The target was an Hfq-related domain-containing protein from Gloeobacterales.

Target sequence: MSPLDLSLPSTRYLQTLIRDQVPVQLTTLTGENLNGRLRWQDGECLCLACGDGEILLWRSAVATVRPRIA

Starting nanobody, numbered sequentially along the chain: QVQLVETGGGLVQAGGSLRLSCAASGRGVSTFPLAWFRQAPGTEREFVALIMSNGRANYADSVKGRFVISRDNDKNMAYLQMNSLKSEDTAIYYCGAFDRGTGIVRIRRDGVDYWGQGTQVTVSS

Here is the predicted structure of the unmutated complex.
Amino acid sequence: MSPLDLSLPSTRYLQTLIRDQVPVQLTTLTGENLNGRLRWQDGECLCLACGDGEILLWRSAVATVRPRIA
Amino acid sequence: QVQLVETGGGLVQAGGSLRLSCAASGRGVSTFPLAWFRQAPGTEREFVALIMSNGRANYADSVKGRFVISRDNDKNMAYLQMNSLKSEDTAIYYCGAFDRGTGIVRIRRDGVDYWGQGTQVTVSS
Repeated sequence: MSPLDLSLPSTRYLQTLIRDQVPVQLTTLTGENLNGRLRWQDGECLCLACGDGEILLWRSAVATVRPRIA
Repeated sequence: QVQLVETGGGLVQAGGSLRLSCAASGRGVSTFPLAWFRQAPGTEREFVALIMSNGRANYADSVKGRFVISRDNDKNMAYLQMNSLKSEDTAIYYCGAFDRGTGIVRIRRDGVDYWGQGTQVTVSS
């Protein structure tokens, strides 16, 4: 398992979104918008719970992750 | 180009255990997430467990704490250890692989790129 680099501010920020189960909008590099909650992350991937399923996203495929305010 | 073969199915008493194996072959398959799905009569094929090439696992809520997925990348094998089996676990279990080429994998039956033939698991009460 690739280690999660907690020295990175971006990694720590994503951990707060996971911990607090913050609704997010994730945009892929192809421009797709995905709405959900981050379930977990590791050194390679994010897991987004959206709709009735989960999506695995390699970090290299993610353009943005931003909180959504209801 | 990717082939998956399940083994290890059979008849088992409720409360018992069973270990399924999935032999994967094909170019790049060692980097693909591998998963188990199952289908009971009259139902749609449903997600059970997934294992990333780096060893991270995801589970459906219905099996958490009872099933353990693992993989051996050197042998291109995935395993599903099923413990505390219940009659509701009776199904055909399918191994699936997700081609990670886009870097986006949808963990549901229509996101699976390659399927095995399935192996029957029957849990008697």

All structures and binding effects described here were computed, and none was measured.

## Variant 1: I104V

With the starting design as the baseline, I104V left predicted affinity about where it was. The binder's Ile104, in CDR3, had rested against the target's Thr28 and Leu57. Valine, one carbon shorter, kept Leu57 but no longer reached Thr28, and the binder's Val105 lost its packing on target Leu56. Those contacts appeared dispensable, but dropping them brought no benefit, so the starting design remained the incumbent.

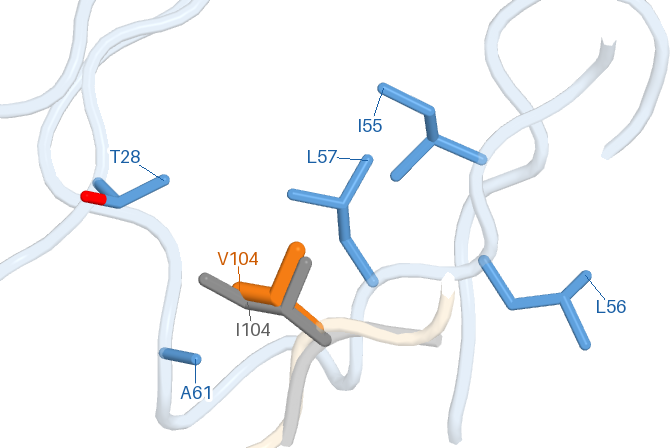
I104V near target Thr28 and Leu57, with the old side chain in gray, the new one in orange and target residues in blue. Dashes in these pictures mark polar contacts in a single prediction; a bond that most other predictions lack is treated as absent in the text.

## Variant 2: P33M

After P33M, the binder showed a large loss in predicted affinity relative to the incumbent. Pro33, in CDR1, had sat against the target's Trp58, whereas the methionine variant could not be placed on the target with confidence. A long, flexible side chain may have been too much for a spot that suited a compact ring. Proline stayed.

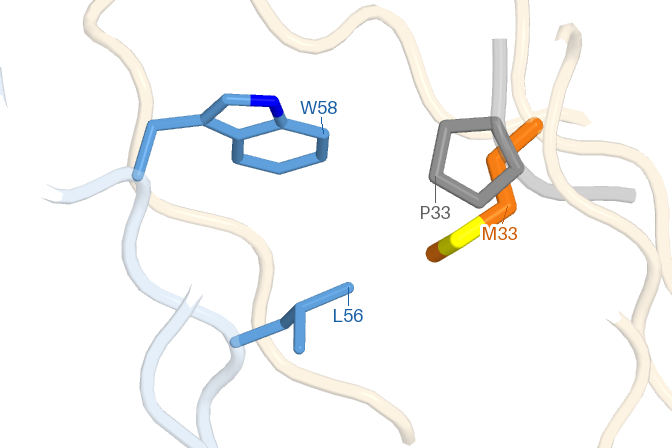
P33M beside target Leu56 and Trp58.

## Variant 3: R56I

Engineered into the incumbent, R56I greatly loosened modelled binding. The binder's Arg56, in CDR2, had lain against the target's Trp40. Isoleucine touched target Asp42 instead, and the binder's Val105 came away from target Leu56. A hydrocarbon side chain has no way to pair with a carboxylate, which probably made it a poor neighbor for Asp42. The mutation was dropped.

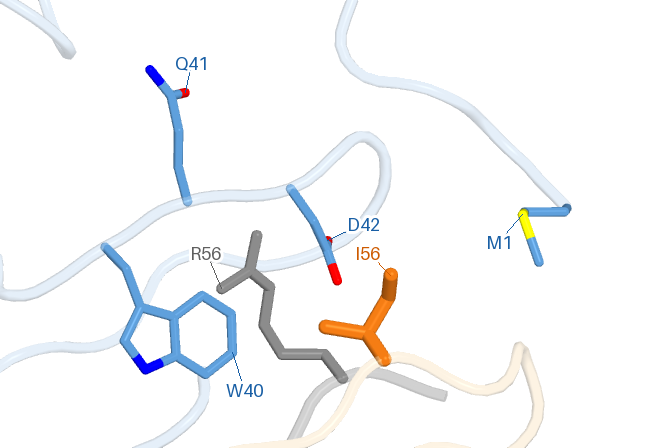
R56I with target Met1, Trp40 and Asp42.

## Variant 4: N54T

When edited by N54T, the binder was predicted to hold the target more strongly. Its Asn54, in CDR2, had simply touched the target's Met1. Threonine kept that contact and also met target Asp42, forming a hydrogen bond with it. Elsewhere, the binder's Pro33 gained packing on target Leu56, and its Met52 on target Trp40.

Threonine offers a hydroxyl on a short, branched stem, which plausibly suited this acidic edge of the target. The variant became the incumbent.

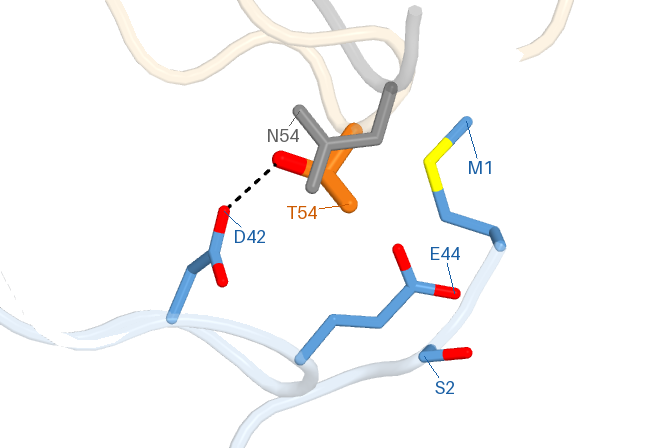
N54T among target Met1, Asp42 and Glu44.

## Variant 5: L50T, N58G, R100G, G103R

Together, L50T, N58G, R100G and G103R seemed to diminish predicted affinity sharply, and no reliable bound structure emerged. In the incumbent's CDR2, Leu50 had leaned on target Leu56, and Asn58 had hydrogen-bonded to target Trp40 and Glu54. In CDR3, Arg100 had packed against target Trp58, while Gly103 formed a backbone hydrogen bond with that same tryptophan.

The variant shrank or removed contacting side chains and added bulk where the backbones met. Any of these could have hurt, and none was kept.

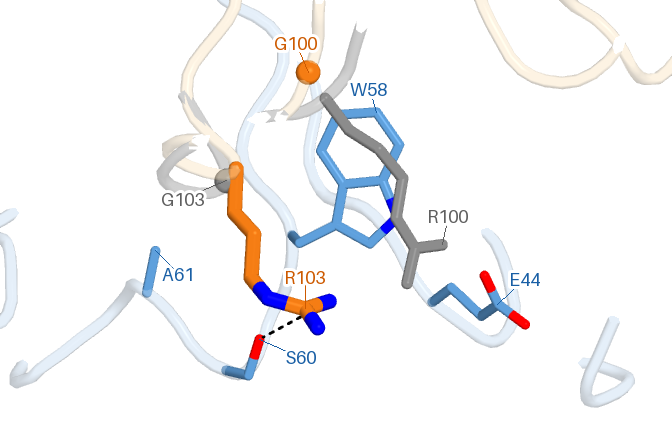
G103R and R100G around target Trp58, Ser60 and Ala61.

## Variant 6: G103V

Measured against the incumbent in the model, G103V alone lowered affinity steeply. The binder's Gly103 had bonded backbone to backbone with target Trp58, but with valine the complex had no dependable arrangement. Glycine allows close approaches and backbone angles that a branched residue resists, so the loop may have needed that room or freedom. Glycine was retained.

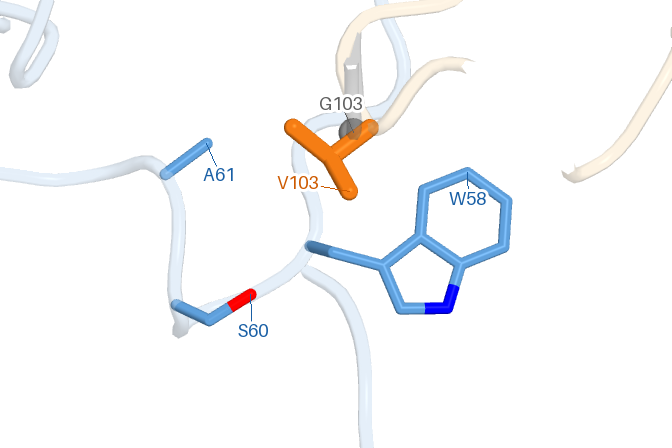
G103V next to target Trp58, Ser60 and Ala61.

## Variant 7: S53E, R100Y, R106P, I107V

After S53E, R100Y, R106P and I107V, predicted affinity fell far below the incumbent's, and the binder's placement became uncertain. Its Ser53 had only grazed target Met1 and Glu44, and its Arg100 had rested on target Trp58. Further along CDR3, Arg106 had formed a salt bridge with target Glu32 and packed against Ile55, while Ile107 had bonded to the backbone of target Glu54 and touched both it and Leu56.

Glutamate at 53 would bring a negative charge near an acidic residue. Proline at 106 would remove the salt bridge and could distort the backbone pairing on either side. These were suspects only, since the mutations came together, and the set was discarded.

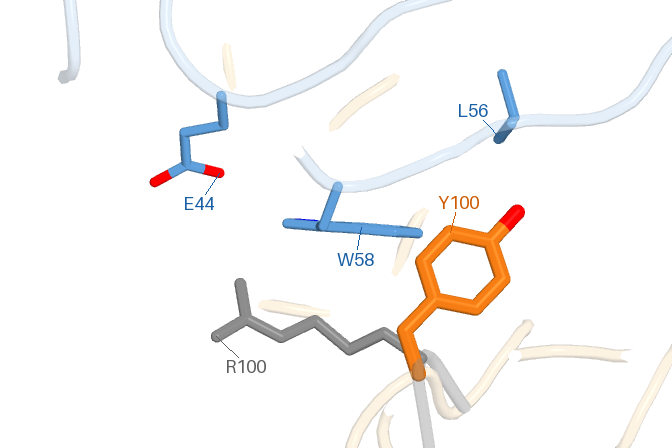
R100Y near target Glu44, Leu56 and Trp58, with the variant laid onto the earlier design's pose.

## Variant 8: M52R

Introduced into the incumbent, M52R tightened predicted binding. The binder's Met52, in CDR2, had packed against target Trp40, Cys45, Leu56 and Trp58. Arginine kept all but Trp40 and added salt bridges to target Asp42 and Glu44. Its long stem could apparently stand in for methionine on the nonpolar surface while its charged tip reached the acids.

The neighbors adjusted too. The binder's Arg56 gained a salt bridge to target Asp42, Thr54 lost its hydrogen bond there, and Asn58 packed on target Trp40. Binder Pro33 and Leu50 both let go of target Leu56. This variant took over as the incumbent.

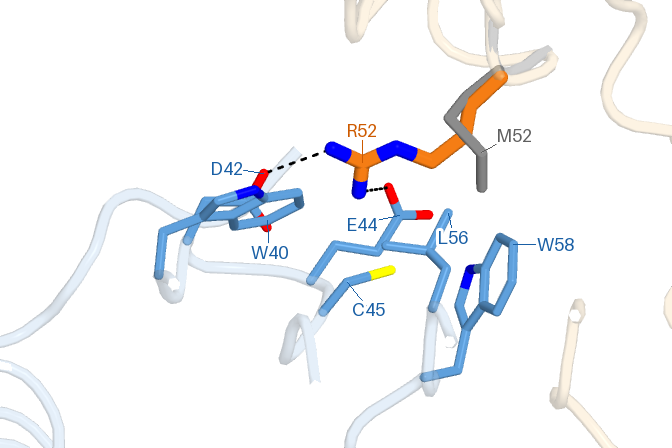
M52R among target Asp42, Glu44, Cys45, Leu56 and Trp58, with the old binder laid onto the new pose.

## Variant 9: R100M

With R100M, the binder was expected to bind about as strongly as before. Methionine lay against target Trp58 just as arginine had, and the binder's Thr54 picked up a hydrogen bond to target Glu44. The tie suggested that position 100 contributed mainly through a long side chain resting on the ring, with little need for positive charge. The incumbent kept Arg100.

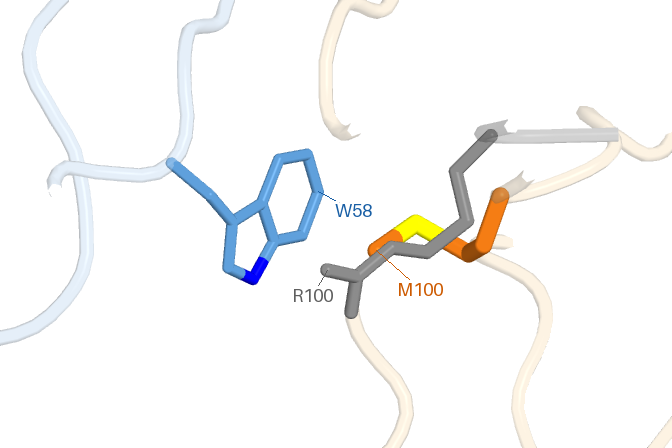
R100M against target Trp58.

## Variant 10: R52Q

R52Q seemed to diminish computed affinity severely. Of the contacts made by the binder's Arg52, glutamine kept only target Leu56, losing Cys45, Trp58 and the salt bridges to Asp42 and Glu44. Binder Pro33 also left target Trp58, Arg56 shifted from target Asp42 to Trp40, and Asn58 left Trp40, although Ile107 regained target Leu56.

Shorter, neutral and polar, glutamine apparently replaced neither arginine's charge nor its packing. Arg52 stayed.

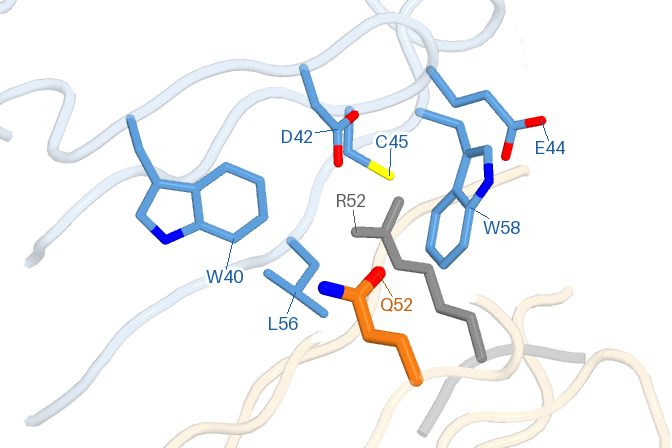
R52Q with target Asp42, Glu44, Cys45, Leu56 and Trp58.

## Variant 11: P33V, I104V, I107V, R109P

With the incumbent as the baseline, P33V, I104V, I107V and R109P together raised predicted affinity. The binder's Val33 packed on target Trp58 as proline had. Val104 kept target Leu57 and gave up Thr28, and Val107 preserved the backbone bond and packing with target Glu54. Position 109 made no lasting target contact as either arginine or proline.

The new contacts appeared in CDR2, where Thr54 hydrogen-bonded to target Glu44 and Arg56 to the backbone of target Ser2. Proline might have steadied CDR3, but the contacts did not reveal which mutation mattered, and I104V alone had been neutral earlier. All four were carried into the new incumbent.

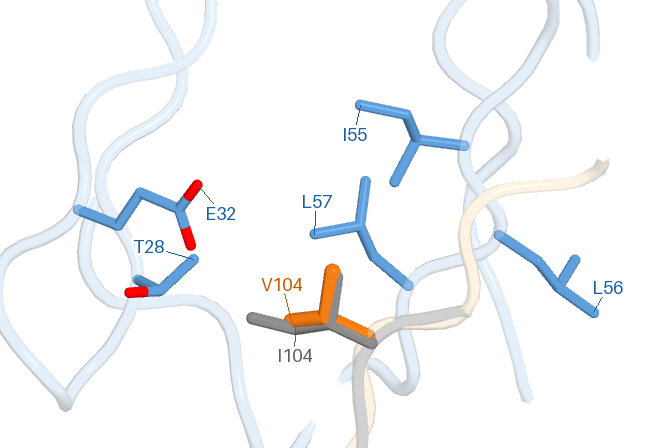
I104V near target Thr28, Ile55 and Leu57.

## Variant 12: R56S, T102I, G103S, V105L

After R56S, T102I, G103S and V105L, the binder suffered a large predicted loss in affinity, with no convincing bound structure. Its Arg56 had touched target Met1 and Asp42 and bonded to Ser2, and its Thr102 had rested on target Thr30. Gly103 and Val105 had paired with the backbones of target Trp58 and Leu56, respectively, with Val105 also packing on Trp58.

Replacing Arg56 or Gly103 alone had already gone badly with other side chains, so either was a plausible cause, though neither was isolated here. The incumbent stood.

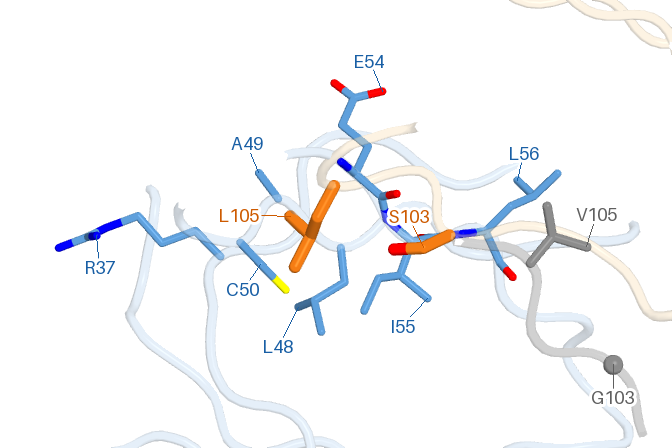
G103S and V105L with target Glu54, Ile55 and Leu56, the variant laid onto the earlier design's pose.

## Variant 13: T54I, N58K, T102Y, V107G

Built into the incumbent, T54I, N58K, T102Y and V107G loosened predicted binding drastically and left the binder without a trustworthy position. Its Thr54 had hydrogen-bonded to target Glu44, Asn58 had packed on target Trp40, Thr102 had touched target Thr30, and Val107 had paired with target Glu54.

Isoleucine lacks threonine's hydroxyl, lysine and tyrosine need more room, and glycine tends to destabilize a paired strand. Their individual effects could not be separated, and all were left behind.

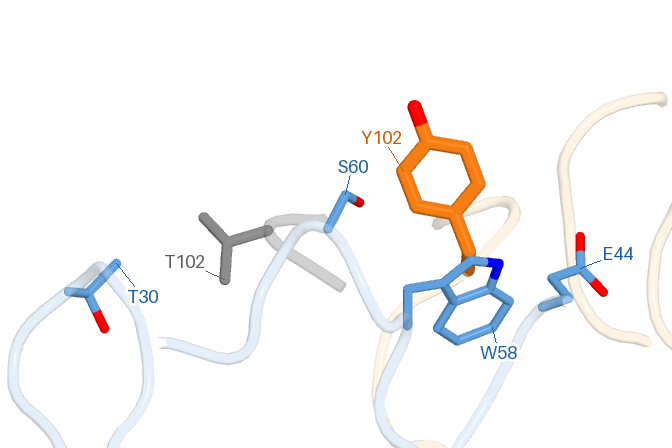
T102Y near target Thr30, Trp58 and Ser60, with the variant laid onto the earlier design's pose.

## Variant 14: R52M, R100D, V104I, V107I

When edited by R52M, R100D, V104I and V107I, the binder was predicted to bind far less strongly. Its Met52 touched target Cys45 and Trp58 but lost Leu56 and the salt bridges to Asp42 and Glu44. Asp100 still met target Trp58. The restored Ile104 and Ile107 regained target Thr28 and Leu56, respectively, and binder Leu50 also returned to Leu56.

Meanwhile, the binder's Val33, Thr54 and Arg56 lost their respective links to target Trp58, Glu44 and Ser2. The added packing apparently could not offset the lost interactions, though aspartate beside an aromatic ring may have shared the blame. Nothing was carried forward.

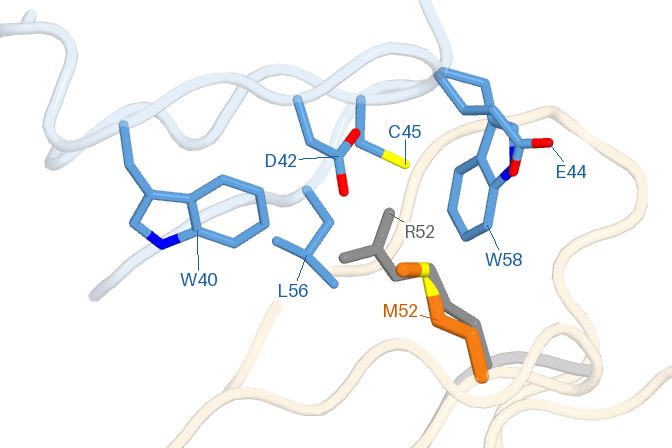
R52M among target Asp42, Glu44, Cys45 and Trp58.

## Variant 15: V107R

V107R seemed to cut modelled affinity heavily. Arginine kept valine's backbone bond and packing with target Glu54 and added a salt bridge to it, while the binder's Leu50 gained target Leu56. These contacts did not explain the loss. Perhaps a branched, nonpolar residue supported the CDR3 strand better than a long, charged one. Val107 remained.

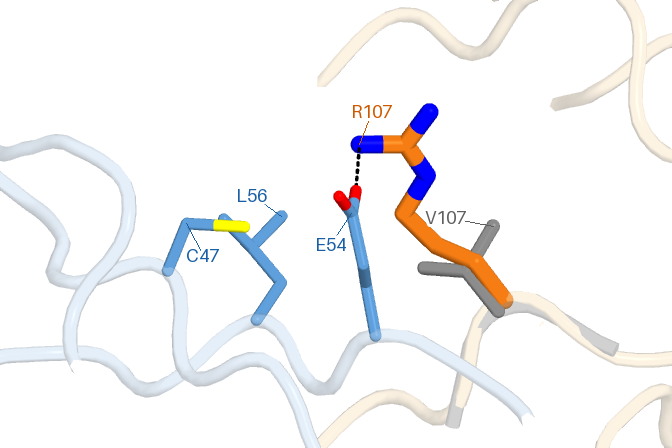
V107R beside target Cys47, Glu54 and Leu56.

## Variant 16: R52L

Relative to the incumbent, R52L lowered predicted affinity. Leucine touched only target Cys45, giving up arginine's salt bridges to Asp42 and Glu44 and its packing on Leu56 and Trp58. The binder's Thr54 and Arg56 also lost their hydrogen bonds to the target, and Asn58 left target Trp40.

New contacts from binder Leu50 to target Leu56, Arg56 to target Trp40 and Asn58 to target Glu54 did not compensate. As with glutamine and methionine, the result suggested that position 52 benefited from both reach and positive charge. The mutation was not kept.

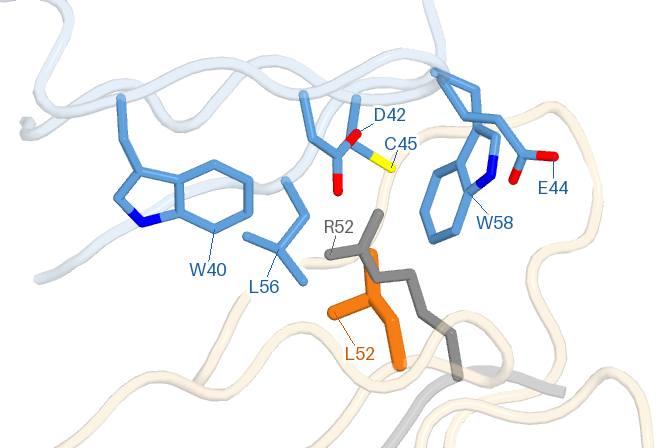
R52L with target Asp42, Glu44, Cys45, Leu56 and Trp58.

## Variant 17: V33D

After V33D, the binder showed a large loss in predicted affinity. Aspartate still touched target Trp58, as valine had, so the contacts alone gave no explanation. Holding a carboxylate against a nonpolar ring probably cost it favorable interactions with water. The incumbent kept Val33.

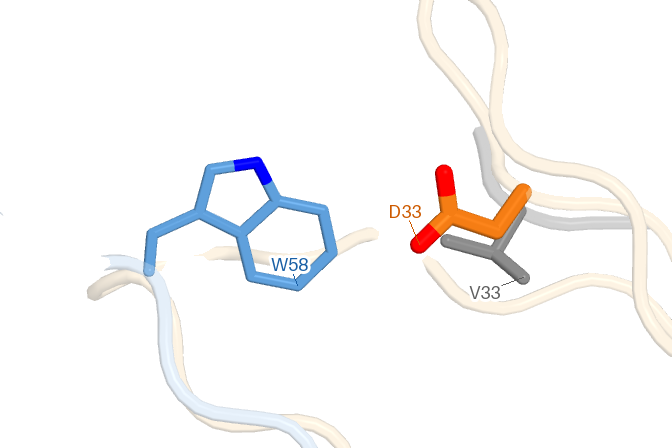
V33D against target Trp58.

## What the target wanted

The best design overall was variant 11, which carried P33V, M52R, N54T, I104V, I107V and R109P. It was predicted to bind far better than the starting nanobody, with a confidently modelled interface.

Final sequence: QVQLVETGGGLVQAGGSLRLSCAASGRGVSTFVLAWFRQAPGTEREFVALIRSTGRANYADSVKGRFVISRDNDKNMAYLQMNSLKSEDTAIYYCGAFDRGTGVVRVRPDGVDYWGQGTQVTVSS

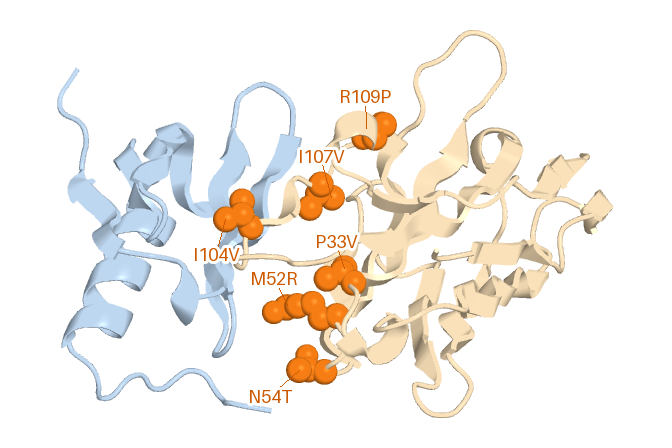
The whole final complex, with the target in pale blue, the binder in pale orange and side chains that differ from the start as orange spheres.

The predictions favored a CDR3 that ran along the target's strand, with binder Gly103, Val105 and Val107 bonded to the backbones of target Trp58, Leu56 and Glu54. Glycine was preferred at 103, and valine or isoleucine suited 104 and 107. Binder Arg106 paired with target Glu32, Thr102 touched target Thr30, and the framework's Asp61 paired with target Arg39, though none of these was tested alone.

Around target Trp58, the predictions favored a compact, nonpolar residue at binder position 33, either proline or valine, and accepted arginine or methionine at 100. At the target's acidic Asp42 and Glu44, they favored binder Arg52, which combined packing with salt bridges, supported by Thr54's hydroxyl and the long, polar Arg56. Binder Asn58 rested nearby on target Trp40.

The changes to avoid, by these predictions, were methionine or aspartate at 33, a neutral residue at 52, isoleucine at 56, a branched side chain at 103 and arginine at 107, even though that arginine formed a salt bridge.